Q: How does a nanobody grip a helical surface where acidic and basic side chains, which favor water, lie among aromatic and aliphatic ones? The target is an LprI family lysozyme inhibitor from Bacillaceae, or possibly one domain of it.

Target: MKEKYVKKINETKSEVEKLEATDSSTYALKKVEDDRWEIWDKLLNEIYGALKEQLSAEEMDQLKEEQRNWIKNRDERALEASLKYKGGTQEHLEYSAVSANITEERCYELVEDYMK

Starting nanobody: EVQLVESGGGLVQPGGSLRLSCAASGFTFSTATLAWFRQAPGKEREGVSGIVTALDYTYYADSVKGRFTISSDNAKNTVYLQMNSLRPEDTAVYYCARSRGQLSVTLLRGFYDYWGKGTLVTVSS

Structure prediction before any mutation:
């Protein structure tokens, strides 16, 4: 299981690195960051679902609480970063960028810490 | 096709309660992020509360903490907003929305790609 998801993370990182803005506008940059955010969010949910199928009920209770705390921390950090740009497309862009970075990191952490 | 249908709005006196429902279809409800937004006349649409259904993780705007409770029923594909201790400033059209992401509750409306038509809540003496 671990080797499968290490491969998926590496493939996802390669996919994300190919995302290109159509121009330098904030709207084009927002689109790239939204796509990156969505891609990592979906992979994280897939990893969590795989762990749910494999871990004991006790282990999953612990992981569920860790994920709830992690989501709170990630979303607070992304919001804090975005408030520097209060309102408009830049606020959204900064939220997406920070959230995507933190979500990518969590994918690696779950695979390393919970998968065999 | 994604559909979100709100119900439960109405007229209520200050201090009263209402329960809103959002019936969802057209997507996997158990791995979704859903939220309530509201829009008062002359104001921008603002986030109220959200839920990550897989984790039963909930989030609230500061203005409604302690008064509003979001919940979900995965068997019925329905999200609820229990609104207690209602105030005139809670008067708004309330919208149910689905996030583009599955594991993030953000109150920034740009992260939501599907919206219901809304249900009106009026809090007035």
């Amino acid at each position: 299981m671990k080797e499968k998801y290490v491969k998926k993370i590496n493939e996802t990182k390669s996919e994300v690195e190919k995302l290109e803005a159509t121009d330098s506008s904030t709207y084009a940059l927002k689109k790239v960051e939204d796509d990156r955010w969505e891609i990592w969010d979906k992979l994280l949910n897939e990893i969590y679902g795989a762990l749910k199928e494999q871990l004991s009920a006790e282990e999953m209770d612990q992981l569920k609480e860790e994920q709830r705390n992690w989501i709170k921390n990630r979303d607070e950090r992304a919001l804090e970063a975005s408030l520097k740009y209060k309102g408009g497309t830049q606020e959204h862009l900064e939220y997406s960028a920070v959230s995507a970075n933190i979500t990518e990191e969590r994918c690696y952490e779950l695979v390393e810490d919970y998968m065999k | 096709e994604v559909q979100l249908v709100e119900s439960g709005g109405g007229l209520v006196q200050p201090g009263g309660s209402l329960r809103l429902s959002c019936a969802a279809s057209g997507f996997t409800f158990s791995t979704a992020t859903l939220a309530w937004f509201r829009q008062a006349p002359g104001k921008e649409r603002e986030g109220v509360s959200g839920i990550v259904t897989a984790l039963d993780y909930t989030y609230y705007a500061d203005s409604v903490k302690g008064r509003f409770t979001i919940s979900s029923d995965n068997a019925k594909n329905t999200v609820y907003l229990q609104m207690n201790s209602l105030r005139p400033e809670d008067t708004a059209v309330y919208y149910c929305a689905r996030s583009r992401g599955q594991l993030s509750v953000t109150l920034l409306r740009g992260f939501y790609d599907y919206w219901g038509k809304g249900t009106l809540v009026t809090v007035s003496s």

A: It has to cover the nonpolar patches while finding partners for the polar groups it buries. Initially, CDR2 lies against the target's Y48, R68 and I71, while CDR3 reaches its W37, D41, N45 and Y95. Numbering is sequential along each chain, with no antibody scheme. Every structure and change in binding here is computed, not measured.

Q: Does the Y57I+S104D+L108R variant hold onto the target as well as the starting design?

A: No, it is predicted to hold far less well. Originally, the binder's Y57 rests on the target's R68, I71 and K72, S104 on W37, and L108 on Y95. New charges beside those rings could be costly, but the variant cannot be placed reliably, so the cause is uncertain. The start remains the reference, the best design so far.

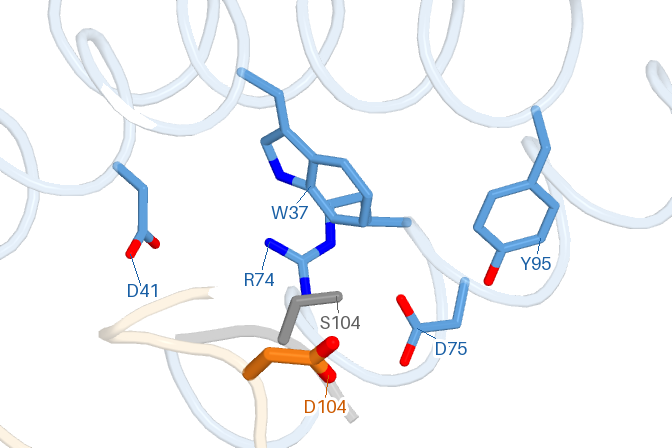
S104D near the target's W37, D41 and D75, with the old side chain gray, the new one orange and target residues blue. These views use one predicted model apiece and draw its polar contacts as dashes; the text goes by what most predictions agree on, which may be fewer bonds.

Q: Could G110F weaken the interaction?

A: Unlikely; it should strengthen it, by prediction. The CDR3 glycine only grazes the target's H92, whereas phenylalanine lies against it, probably covering surface that glycine leaves open. The binder's T106 also gains a hydrogen bond to the target's Y95. This becomes the reference.

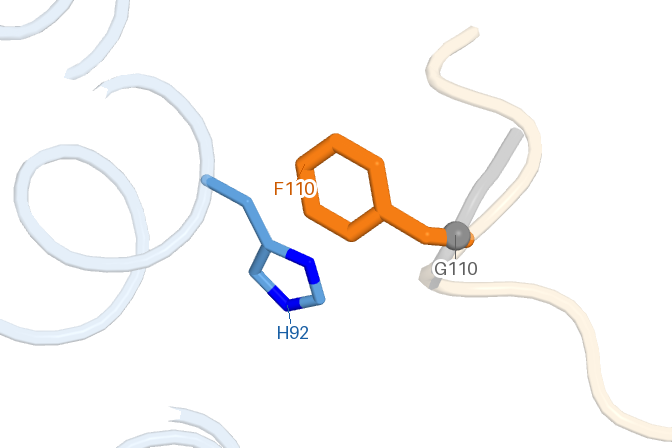
G110F beside the target's H92.

Q: If V52I+Y57L were the only difference from the reference, would binding remain the same?

A: No, it is predicted to decrease. In CDR2, I52 makes fuller contact with the target's I71, but the binder's L55 loses that contact. L57 keeps the target's R68 and I71 while giving up K72. Neither change is tested alone, and both are dropped.

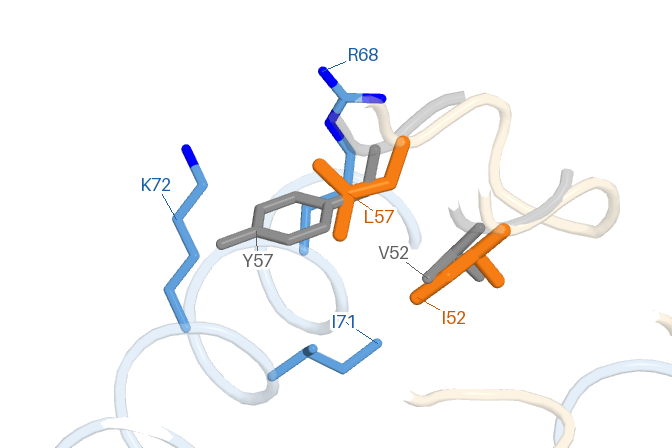
V52I and Y57L with the target's R68, I71 and K72.

Q: If A54R+F111Y went into the binder, would the complex be more or less stable?

A: More stable, in the model. Where alanine hardly reaches the target, R54 hydrogen-bonds to the side chain and backbone of its N45 and leans on Y48. The binder's Y111 keeps phenylalanine's contacts with W37 and Y95, and adds hydrogen bonds to S96 and the H92 backbone. Both seem to combine surface coverage with polar pairing, though their shares are unknown. Both enter the reference.

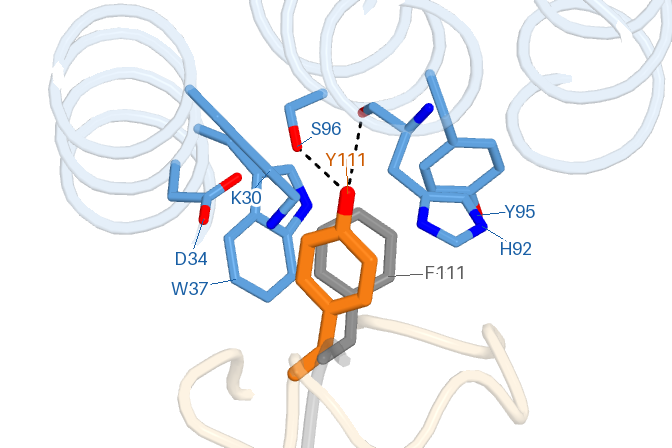
F111Y among the target's W37, H92, Y95 and S96.

Q: Does D56E+L103I+Y111S weaken the interaction?

A: Yes, the predicted weakening is large. The binder's E56 gains a salt bridge to the target's K64 but loses the backbone hydrogen bond to R68. I103 shifts from the target's L44 and N45 to I71, losing its backbone bond to D41. S111 gives up the tyrosine's ring contacts and hydrogen bonds. The salt bridge apparently cannot repay these losses, and the reference stands.

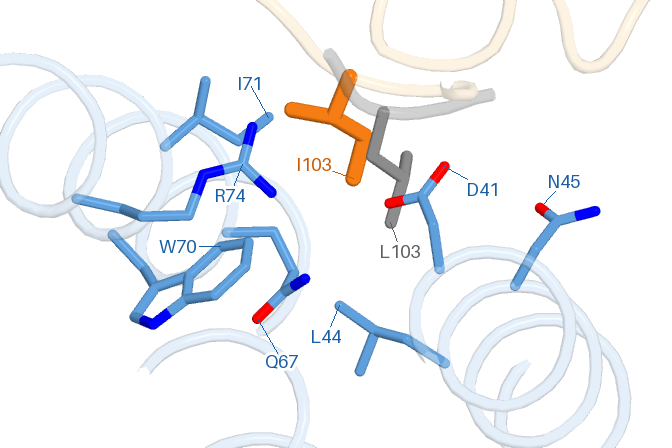
L103I near the target's D41, L44, N45 and I71.

Q: Is V52M+F110L+Y111F a weaker or stronger partner?

A: Much weaker, the prediction suggests. The binder's M52 still touches the target's I71, and L110 touches H92 and now K30. F111 keeps ring contacts but has no hydroxyl to bond with S96 and the H92 backbone. That loss is a plausible cause, though it is not isolated. None is kept.

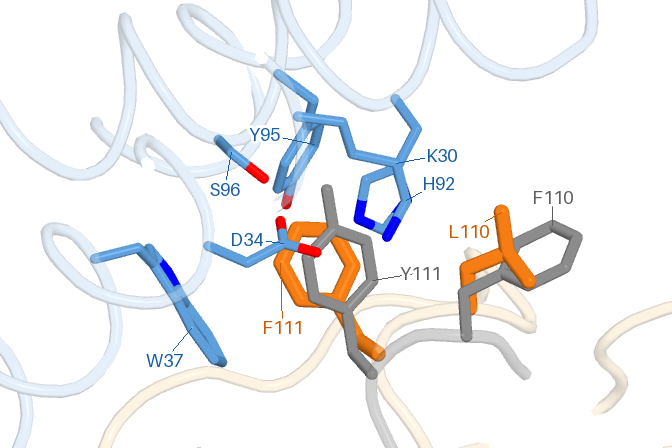
Y111F and F110L near the target's K30, W37, H92 and S96.

Q: Does V52I+R54A+F110G still hold on as well as the reference?

A: No, its predicted hold is far poorer. The binder's I52 preserves contact with the target's I71, but A54 gives up N45 and Y48, and G110 leaves H92. Removing two side chains that reach the target probably explains the decline. The reference stays.

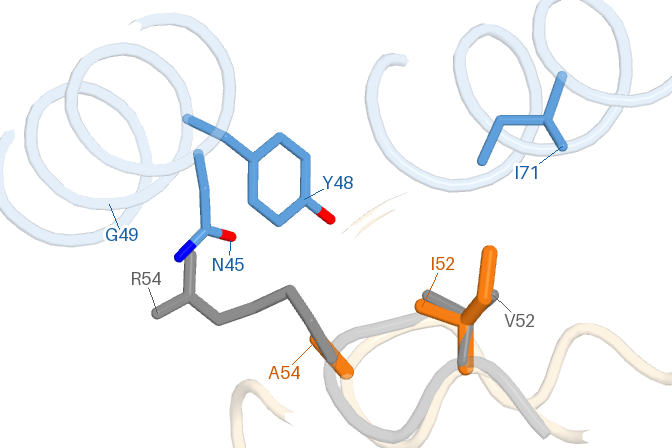
R54A and V52I with the target's N45, Y48 and I71.

Q: Could V105A+L108F+F110Y weaken the interaction?

A: Yes, the model says it likely does. In CDR3, A105 loses valine's contacts with the target's I71 and D75, and F108 fails to keep leucine's contact with H92. Y110 leaves H92 for W37 and D34, hydrogen-bonding to the latter's backbone, while the binder's R100 loses its salt bridge to D34. The losses seem to dominate, and the variant is set aside.

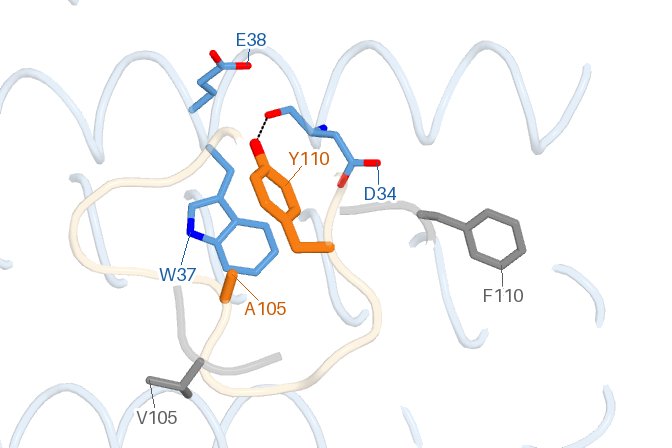
F110Y and V105A, with the old binder laid onto the new pose, and the target's D34, W37 and E38.

Q: With L103G+F110L as the only difference, would binding remain the same?

A: No, a decrease is expected. The binder's L110 still meets the target's H92. G103 keeps the backbone bond to R74 but loses the one to D41, along with contacts to L44 and N45. Glycine probably leaves a gap and loosens the loop. The reference is unchanged.

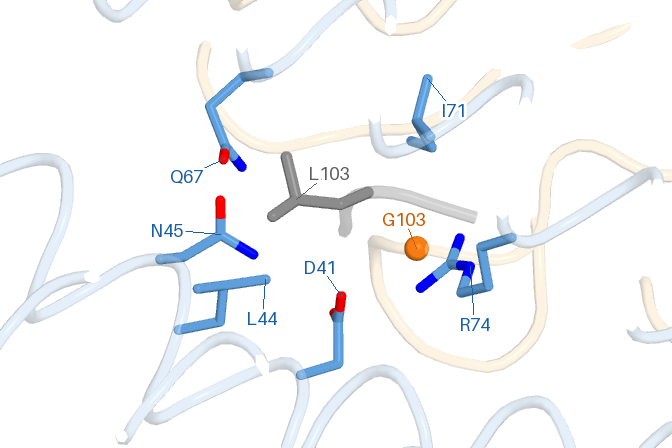
L103G near the target's D41, L44, N45 and R74.

Q: Would R54T+L103K make the complex more or less stable?

A: Far less stable, as computed. The binder's T54 only brushes the target's Y48 and makes none of arginine's bonds to N45. K103 loses leucine's contacts except for the backbone bond to R74. Threonine may be too short, and lysine's charge may suit the spot beside L44 poorly. Neither is carried forward.

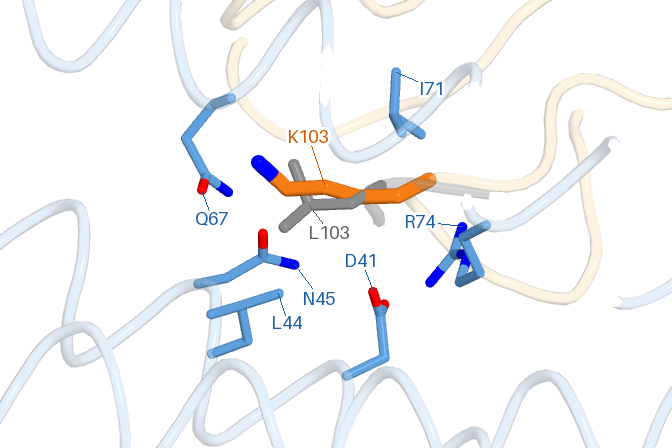
L103K near the target's D41, L44 and R74.

Q: Does Y57L+G101V+F110E weaken the interaction?

A: No, the modelled interaction tightens. The binder's L57 preserves contact with the target's R68 and I71. V101 settles against W37, E38 and D41, where glycine offered little. E110 stays against H92, hydrogen-bonds to it and forms a salt bridge with K30. Elsewhere, the binder's S104 gains a hydrogen bond to D75. The new contacts suggest that V101 and E110 help, but neither is isolated. All three changes join the reference.

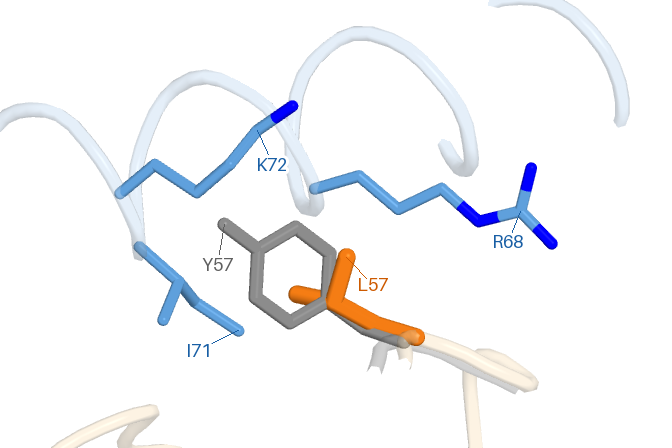
Y57L beside the target's R68, I71 and K72.

Q: Is L103Q+L108Q a weaker or stronger partner?

A: Apparently neither, by prediction. The binder's Q103 keeps both backbone bonds and the contacts with the target's N45 and I71, trading L44 for a hydrogen bond to Q67. Q108 stays on Y95 and hydrogen-bonds to H92, while the binder's E110 loses its own bond to H92. The exchanges seem to balance, and the reference keeps both leucines.

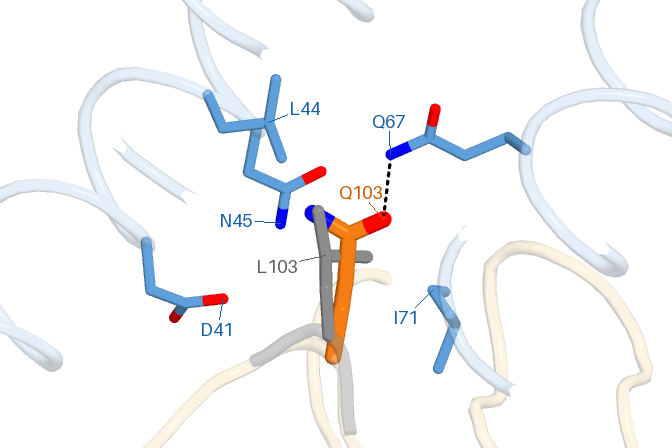
L103Q among the target's L44, N45, Q67 and I71.

Q: Does the V105K variant hold on as well?

A: No, it is computed to hold less well. The binder's lysine keeps the target's I71 and the backbone bond to D75, but loses valine's snug contact with K72 and D75. It forms no salt bridge, and its charge may be unwelcome near K72. Valine stays.

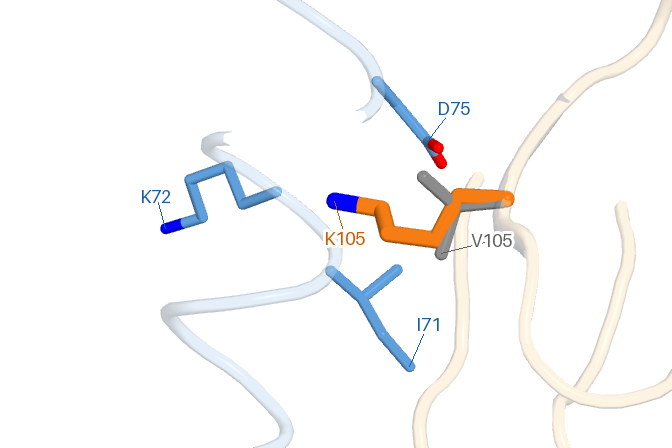
V105K beside the target's I71, K72 and D75.

Q: Could T31G+D56R+Y111E weaken the interaction?

A: Yes, the prediction is for a large loss. In the reference, the binder's T31, in CDR1, and D56 make backbone hydrogen bonds to the target's N45 and R68 respectively, while Y111 sits against W37 and Y95. Replacing that ring with a charge could be costly, but the variant has no trustworthy placement to confirm this. It is discarded.

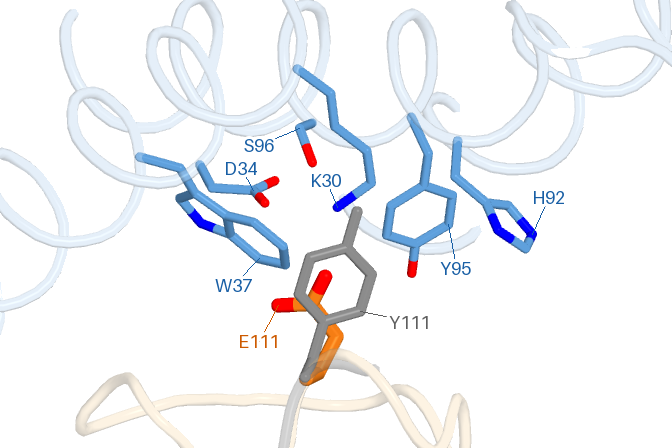
Y111E, laid onto the earlier design's pose, near the target's W37, H92, Y95 and S96.

Q: If S104H were the only difference, would binding remain the same?

A: No, it is predicted to fall sharply. The binder's histidine keeps the target's W37 and reaches Y95, but loses serine's hydrogen bond to D75. Nearby, the binder's V105 and L108 lose K72 and H92 respectively, suggesting that the larger ring displaces the loop. Serine stays.

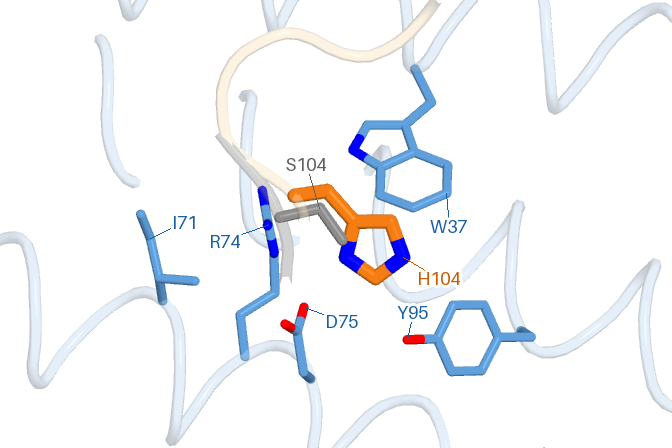
S104H among the target's W37, D75 and Y95.

Q: Would V101W make the complex more or less stable?

A: Less stable, according to the model. The binder's tryptophan keeps valine's contacts with the target's W37, E38 and D41 and adds D34. However, the binder's S104 loses W37, V105 loses K72, and L108 loses Y95. The extra bulk probably unseats the rest of CDR3, and valine is retained.

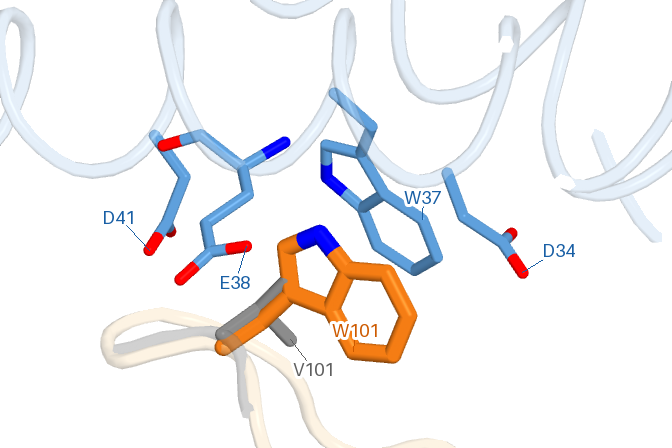
V101W against the target's D34, W37, E38 and D41.

Q: Which design comes out best overall?

A: The one carrying A54R+Y57L+G101V+G110E+F111Y. It is predicted to bind far better than the start, with a confidently modelled interface.

Final nanobody: EVQLVESGGGLVQPGGSLRLSCAASGFTFSTATLAWFRQAPGKEREGVSGIVTRLDLTYYADSVKGRFTISSDNAKNTVYLQMNSLRPEDTAVYYCARSRVQLSVTLLREYYDYWGKGTLVTVSS

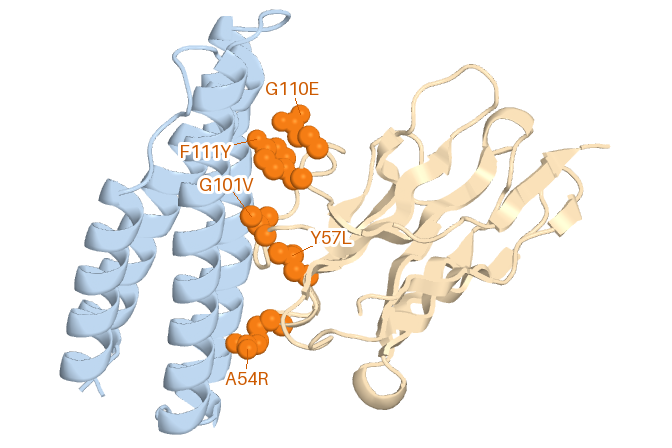
The final complex, with the target pale blue, the binder pale orange and side chains that differ from the start as orange spheres.

Q: What does this target want from a binder?

A: The predictions favor a closely fitted CDR3. That means compact valines at 101, against the target's W37, and at 105, against I71, with a small serine at 104 bonding to D75. Binder position 103 suits leucine, or apparently glutamine, with backbone bonds to the target's D41 and R74 intact. At 110, phenylalanine improves on glycine against H92, and the best design uses glutamate, which also pairs with K30. Tyrosine at 111 offers a ring for W37 and Y95 and a hydroxyl for S96 and the H92 backbone. In CDR2, arginine at 54 reaches the target's N45 and Y48, while positions 55 to 57 engage R68.

Single changes argue against bulky rings at binder positions 101 and 104 and against lysine at 105. Grouped changes argue, less firmly, against shortening R54, replacing Y111, or putting glycine, isoleucine or lysine at 103.